# Substitutions in a minibinder against an archaeal OB-fold protein

The target is a Zn-ribbon domain-containing OB-fold protein from Archaea.

Target sequence: MTFLERSRDPEAHKHWYGDMEASYLYSTGIAGEKFFSTLRDKGNIMGASCPKCKKVFLPPRMYCEICFSETKNWKDVGKEGKVETYSVAHVDIEGNPLDEPIVYGLIRFPRTEGGLVHVISVKPEKVKIGMKVKAKLKPKKERKGSILDIASFG

Starting minibinder: GRRRRRKARVFAYAVLLLQRLQRKNPDAALFLSDDDDDDDDDSPDSVFSFQALNKTPDGRYEENILRVTPSGKATLDYGGEIYTLSFDPSH

Computed backbone of the complex, before any changes:
């Protein structure tokens, strides 16, 4: 699949073919750095807790928009989540058939707002909505501070 | 049900976006940031918001917001400007 259309005017429709690469000037700053450095260094998946409403945000963010409070209370959300939904990819991004299909899941963690998208190392016929999965981290020496420090959920 | 099928379809589009982001920037991560699941279940334009975190060359992380509907229309918020995108299921 490719993107067909990109327009600065939301009322105009244009077709656009090619890769959509999003490289914006904004920085997520401290929250994004905290998430990935902690994943690299400690193997923990971090959210950010609002001190007022106690909601835990994943991805972590600097402010709770409901309470207008800083969310600098970093919280380890654990490594076990549930599959909210999934998609089975039978082709790569270029449209070439894969030797084996790849399962992507939307992983939700208990008592958190949001979710994480990642590969699930379960055969397509065995993956189910509501299924518990656990993060499998790469060895510490192989971690680079990227989402790929999680090898898969399974 | 109908809501589950719509969520799965929206997620399939989000996965395609993630694959494209990671081809150029393997450090890109995709999160669900807003689940507009309290709308009328007959609405074709329910919106799901995903957040991509992309690493800049200086090692910082940027945030991009992608809103996707079950009909396959998507909007990308870039620098305060909104771009409309369509997915081509034939490719």
């Amino acid at each position: 699949m490719t993107f067909l259309e990109r327009s600065r005017d939301p009322e105009a429709h244009k077709h656009w073919y090619g890769d959509m690469e999003a490289s914006y000037l904004y920085s997520t700053g401290i929250a994004g750095e905290k998430f990935f450095s902690t994943l690299r260094d400690k193997g923990n998946i971090m959210g950010a807790s609002c001190p007022k409403c106690k909601k835990v945000f994943l991805p972590p963010r600097m402010y709770c928009e409901i309470c207008f409070s800083e969310t600098k209370n970093w919280k380890d959300v654990g490594k076990e989540g549930k599959v909210e939904t999934y998609s089975v990819a039978h082709v790569d991004i270029e449209g070439n058939p894969l030797d084996e299909p790849i399962v992507y899941g939307l992983i939700r963690f208990p008592r958190t707002e949001g979710g994480l998208v990642h590969v699930i190392s379960v055969k397509p016929e065995k993956v189910k909505i509501g299924m518990k999965v656990k993060a499998k981290l790469k060895p510490k020496k192989e971690r680079k501070g990227s989402i790929l420090d999680i090898a898969s959920f399974g | 049900g109908r809501r589950r099928r719509r969520k799965a379809r929206v997620f399939a589009y989000a996965v395609l976006l993630l694959q494209r982001l990671q081809r150029k920037n393997p450090d890109a991560a995709l999160f669900l940031s807003d689940d507009d699941d309290d709308d009328d279940d007959d609405s074709p334009d329910s919106v799901f918001s995903f957040q991509a975190l992309n690493k800049t060359p200086d090692g910082r992380y940027e945030e991009n917001i992608l809103r996707v509907t079950p009909s396959g229309k998507a909007t990308l918020d870039y620098g305060g400007e909104i771009y409309t995108l369509s997915f081509d299921p034939s490719h």

All structures and binding effects here are computed, not measured.

## F11L+R60Y+E63A+E81Q

In the starting design, the first reference, binder F11 lies against target T85–S87, Y104–L106 and V117. Binder E63 touches target T28, while R60 and E81 make little or no contact. How does this variant compare?

Prediction: Computed binding is about level, and the reference stays. The pose shifts, and binder L11 keeps phenylalanine's partners except target Y104, suggesting that a smaller hydrophobic group can serve here.

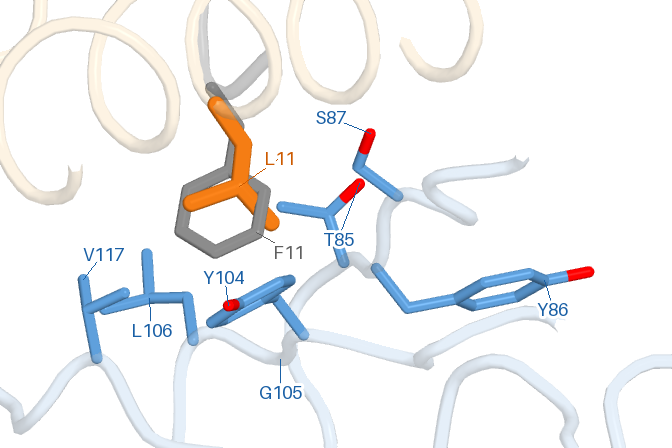
F11L beside target T85–S87, Y104–L106 and V117, with the old side chain gray, the new one orange and target residues blue. In every panel, a dashed line is a polar contact in that particular model; some don't hold up in repeat predictions, and the text doesn't count them.

## F11S+Q19Y+L85H+S86I

Besides F11, this variant replaces binder Q19 and L85, which touch target I93 and R6, and S86, whose backbone hydrogen-bonds to target L4. What follows?

Prediction: Computed binding goes down sharply, with no reliable pose, and the reference stays. Small, polar serine probably leaves the hydrophobic site unfilled, though the other substitutions may contribute.

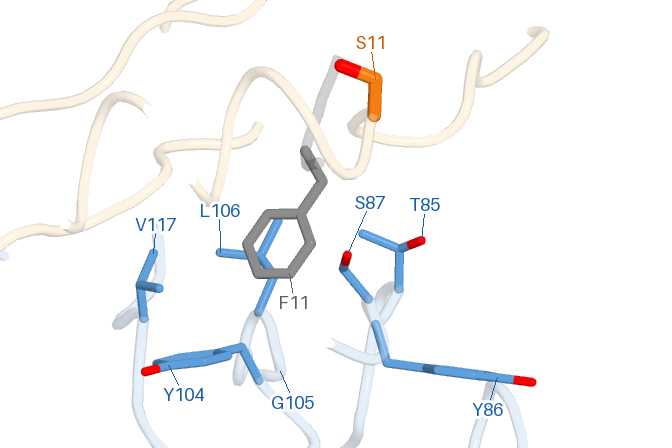
F11S, overlaid on the reference pose, beside target T85–S87, Y104–L106 and V117.

## P26A+A29L+L32I+S33R

Binder A29 rests on target F36 and I147. Binder L32 touches target L106 and R108 and pairs backbones with G115. Binder P26 and S33 only graze the target. What happens?

Prediction: No dependable pose emerges, and computed binding goes far down. The reference stands. Leucine may be too bulky at binder position 29, but no single cause can be established.

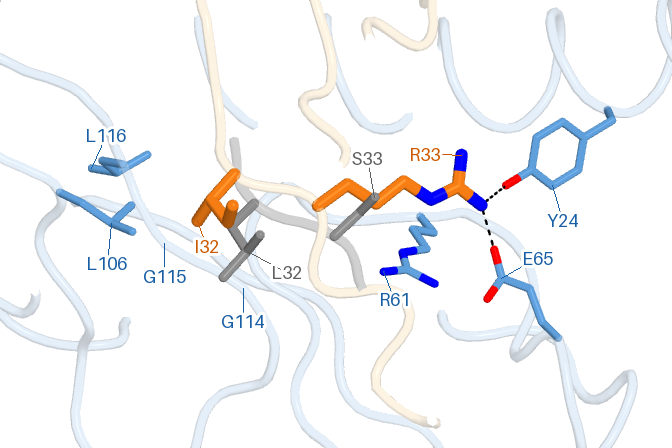
L32I and S33R near target R61, L106 and G114–L116.

## F11L+K24E+I65P

Binder F11 covers the target patch around Y86 and V117, K24 brushes target E21, and I65 has no lasting contact. Which way does binding move?

Prediction: Computed binding goes up, making this variant the reference. Binder L11 again holds most of the patch, and K7 gains target T85, while E24 and P65 make no stable contact. Since F11L also appeared in a level variant, it cannot take sole credit.

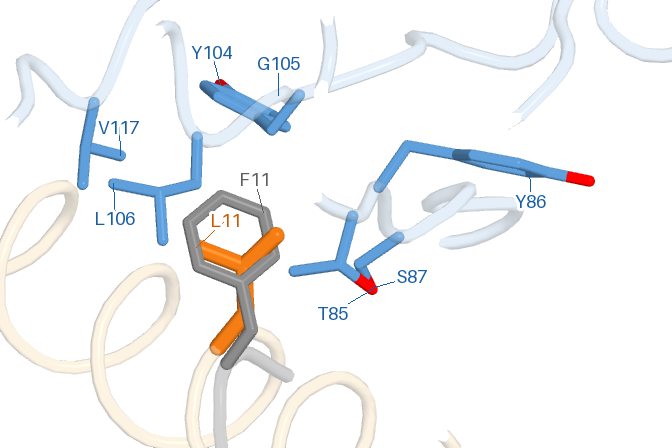
F11L beside target T85–S87, Y104–L106 and V117.

## L21R+Q22I+Y61K+S86L

Binder Y61 lies on target G32, E33 and F36, and S86 bonds to the backbone of target L4. Binder L21 and Q22 have no regular partners. What is the effect?

Prediction: Computed binding goes down steeply and the pose is uncertain, so the reference remains. Flexible, charged lysine plausibly cannot replace a flat ring against this target helix.

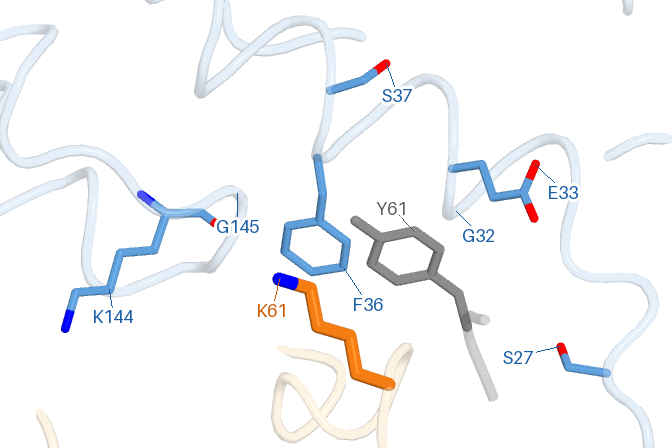
Y61K, overlaid on the reference pose, near target G32, E33 and F36.

## A12N+D27E+L32Y+Y61F

Binder A12 skims target S87, and D27 hydrogen-bonds to target S146. Binder L32 meets target L106 and G115, while Y61 covers target G32, E33 and F36. How does the variant fare?

Prediction: It becomes the reference, as computed binding goes up. Binder N12 hydrogen-bonds to target S87, and Y32 adds packing on target G115, although E27 loses its hydrogen bond. Binder F61 keeps the helix contacts, suggesting the hydroxyl is dispensable. The individual contributions remain unresolved.

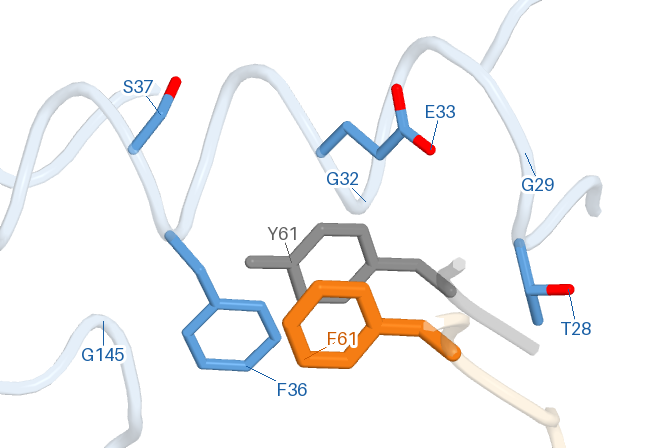
Y61F near target T28, G32, E33 and F36.

## K55E+F61L+E62D+A74E

Binder F61 covers the same target helix and makes a backbone hydrogen bond to target T28. Binder K55, E62 and A74 make glancing contacts. What results?

Prediction: Computed binding goes down heavily, without a trustworthy pose, and the reference holds. Together with Y61K, this suggests binder position 61 prefers an aromatic ring, though neither substitution is tested alone.

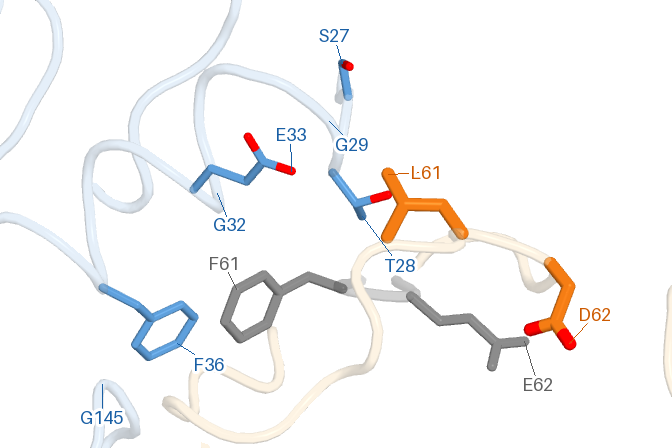
F61L and E62D, overlaid on the reference pose, near target T28, G32, E33 and F36.

## R23K+S33E+L85A+S86Q

Binder R23 touches target I93 and forms a salt bridge with E94. Binder L85 rests on target F3, while S33 and S86 brush target R61 and T2–F3, respectively. What changes?

Prediction: Computed binding goes up, and all four substitutions enter the reference. Binder K23 keeps the salt bridge, E33 reaches target Y24, and E63 gains a hydrogen bond to target T28. These additions may outweigh the slight contacts of binder A85 and Q86.

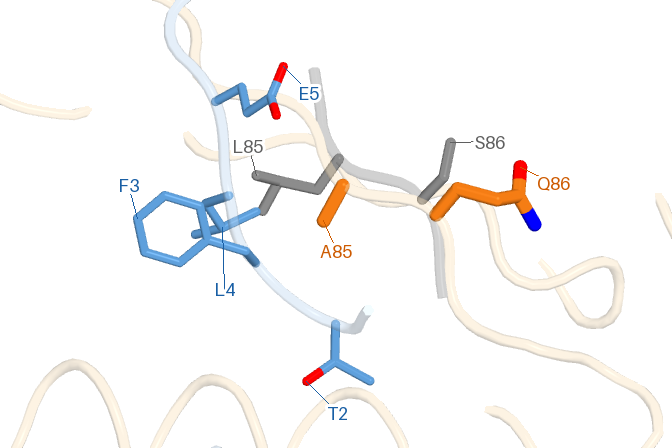
L85A and S86Q beside target T2–E5.

## Q22R+L53I+I82T

Binder Q22 grazes target Y104, L53 touches target F36, and I82 touches target H13. Where does binding go?

Prediction: Up goes computed binding, giving a new reference. Binder I53 meets target P59, T82 pairs backbones with target S7, and E27 gains target L148, while R22 makes only light contact. The new backbone bond may help secure the target's N-terminal segment.

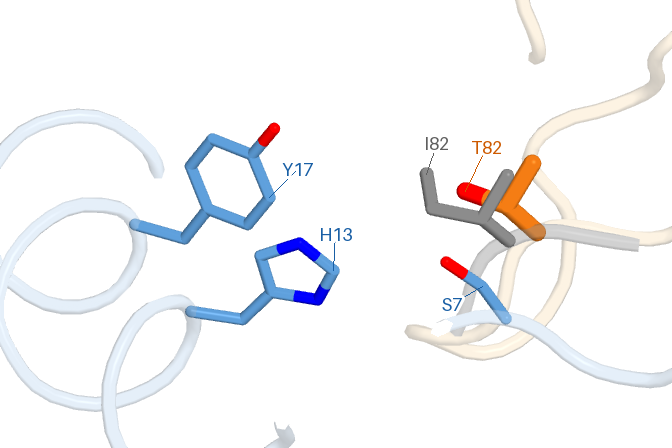
I82T near target S7, H13 and Y17.

## F48Y+F50W+D77P

Binder F50 touches target V117, whereas F48 and D77 have no persistent partners. What is the outcome?

Prediction: Computed binding goes down markedly, leaving the reference in place. The pose shifts and binder W50 adds target L106, so contacts do not explain the loss. Proline, lacking a backbone NH, may disrupt the binder strand at position 77.

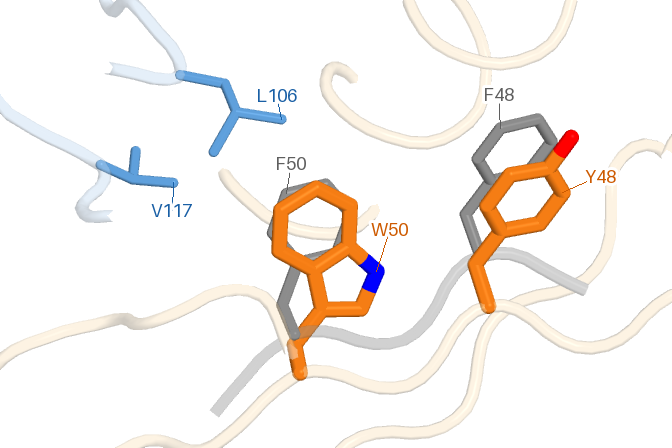
F50W and F48Y with target L106 and V117.

## L11M+R20K+Y83P

Binder L11 contacts target T85–S87, G105 and V117. Binder R20 touches target I93, and Y83 touches target R6. How does binding respond?

Prediction: The reference is kept, because computed binding goes far down. In a shifted pose, binder M11 adds target Y104 and L106, but K20 loosens its contact and P83 loses its partner. Proline may distort the binder strand that holds the target's N-terminal segment.

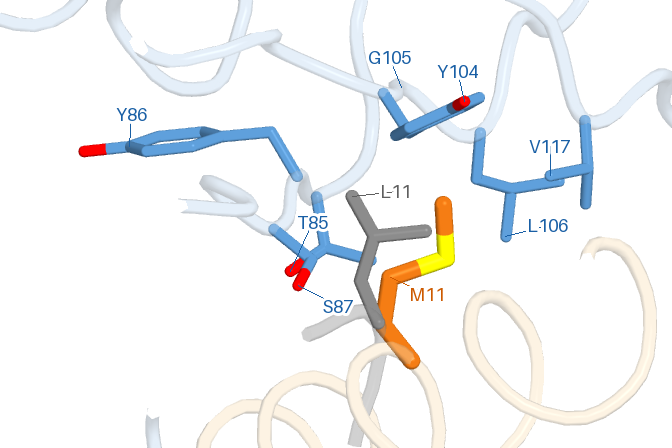
L11M beside target T85–S87, Y104–L106 and V117.

## Q19Y+A29G+Q51M+E62D

Binder Q19 hydrogen-bonds to target Y104, and A29 touches target I147. Binder Q51 and E62 lack consistent contacts. What do the substitutions do?

Prediction: Computed binding goes down sharply, and the reference is unchanged. The pose moves, and binder Y19 trades the hydrogen bond for packing on target A89, I93 and Y104. Binder F31 loses target L58, and D34 loses its salt bridge to target R108. Flexible glycine may loosen the binder strand leading to both.

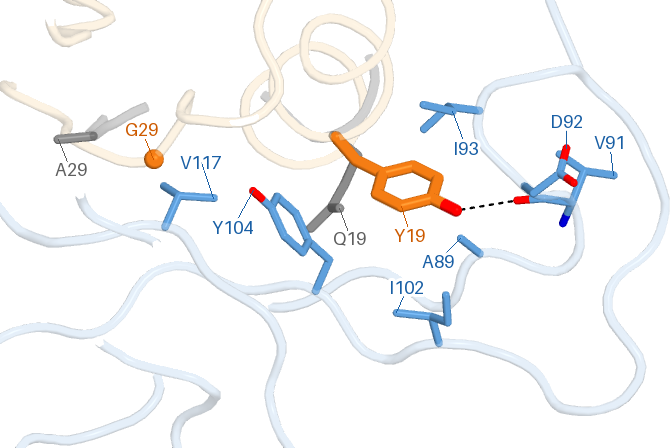
Q19Y and A29G, with the reference overlaid on the new pose, near target A89, I93, Y104 and V117.

## P26W+L30M+E33W+F87V

Binder L30 meets target V117 through both packing and a backbone bond. Binder P26 and E33 skim target L148 and R61, and F87 has no stable partner. What is expected?

Prediction: Computed binding goes down a long way, so the reference stays. The pose shifts, yet binder M30 preserves both interactions, W33 meets target R61, and V87 meets target F3. The contacts offer no clear explanation.

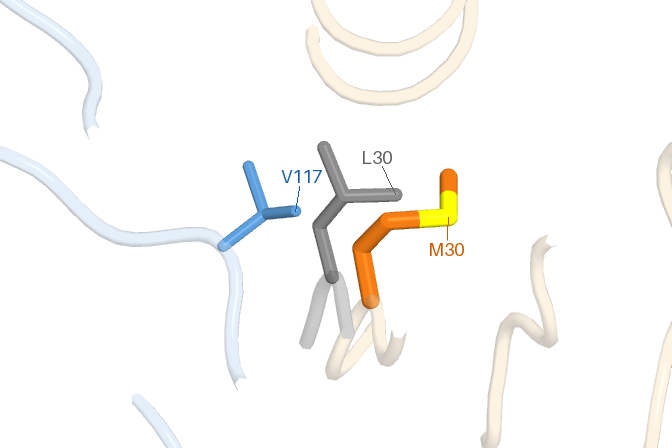
L30M beside target V117.

## F31I+D34E+Q86S

Binder F31 nestles among target F35, L58, P59 and L116. Binder D34 forms a salt bridge with target R108 and hydrogen-bonds to the G114 backbone, while Q86 grazes target T2. How does this compare?

Prediction: Computed binding goes down, and the reference remains. Binder I31 retains only target P59, and E34 keeps the salt bridge but loses the hydrogen bond. Isoleucine probably underfills this hydrophobic pocket.

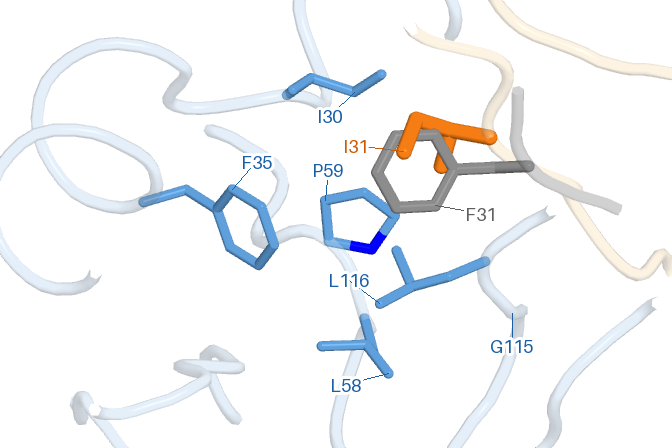
F31I among target F35, L58, P59 and L116.

## K7L+A8Y+L16F+F50M

Binder K7 forms a salt bridge with target E84, and A8 brushes target T85 and Y86. Binder L16 and F50 touch target I93 and V117, respectively. What follows?

Prediction: The reference holds as computed binding goes down. Binder L7, Y8 and F16 gain target L106, Y86 and F3, respectively, but the salt bridge disappears and M50 loses contact. The added packing apparently fails to compensate.

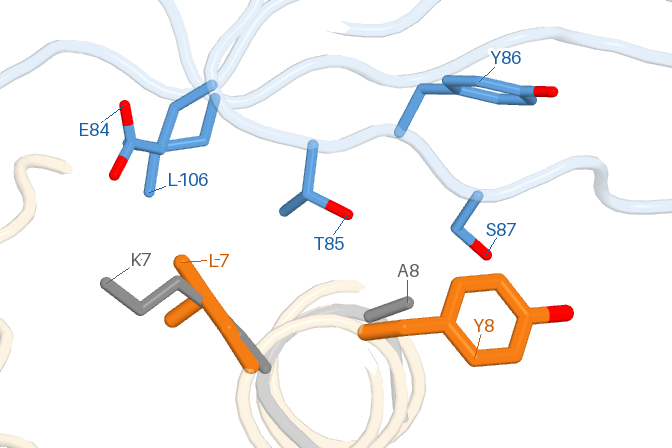
K7L and A8Y near target E84–S87 and L106.

## What the target wants from a binder

The best design is the reference reached with Q22R+L53I+I82T. Its computed binding is far above the start's, and its interface is predicted with confidence.

Final minibinder: GRRRRRKARVLNYAVLLLQRLRKENPEAALFYEDDDDDDDDDSPDSVFSFQAINKTPDGRFEENPLRVTPSGKATLDYGGETYTAQFDPSH

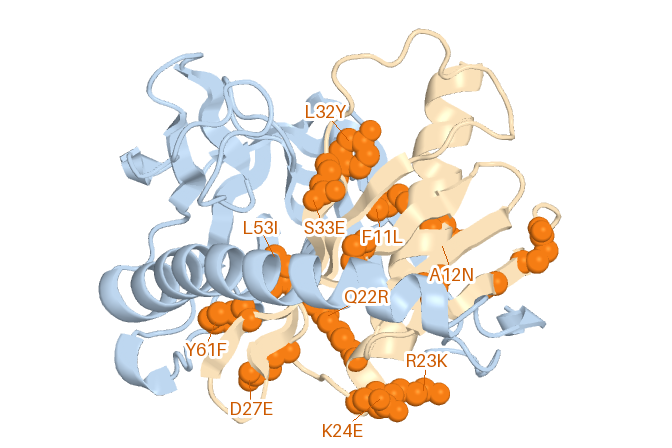
The final complex, with the target pale blue, the binder pale orange and side chains that differ from the start as orange spheres.

Because substitutions come in groups, preferences at single positions are inferences. The predictions favor a hydrophobic binder residue at 11, such as leucine, against target T85–S87 and V117. They favor aromatic rings at 31, in the target's F35/L58/P59/L116 pocket, and at 61, over target G32, E33 and F36. Alanine at 29 and phenylalanine at 50 complete this packing.

Around it, the favored design places binder K7, K23 and D34 opposite target E84, E94 and R108, while binder N12 and Q19 hydrogen-bond to target S87 and Y104. Backbone bonds join binder positions 30, 32, 82 and 84 to target V117, G115, S7 and E5.

The predictions argue against serine at binder position 11, non-aromatic replacements at 31 or 61, prolines at strand positions 77 or 83, and added bulk at the expense of a salt bridge or hydrogen bond.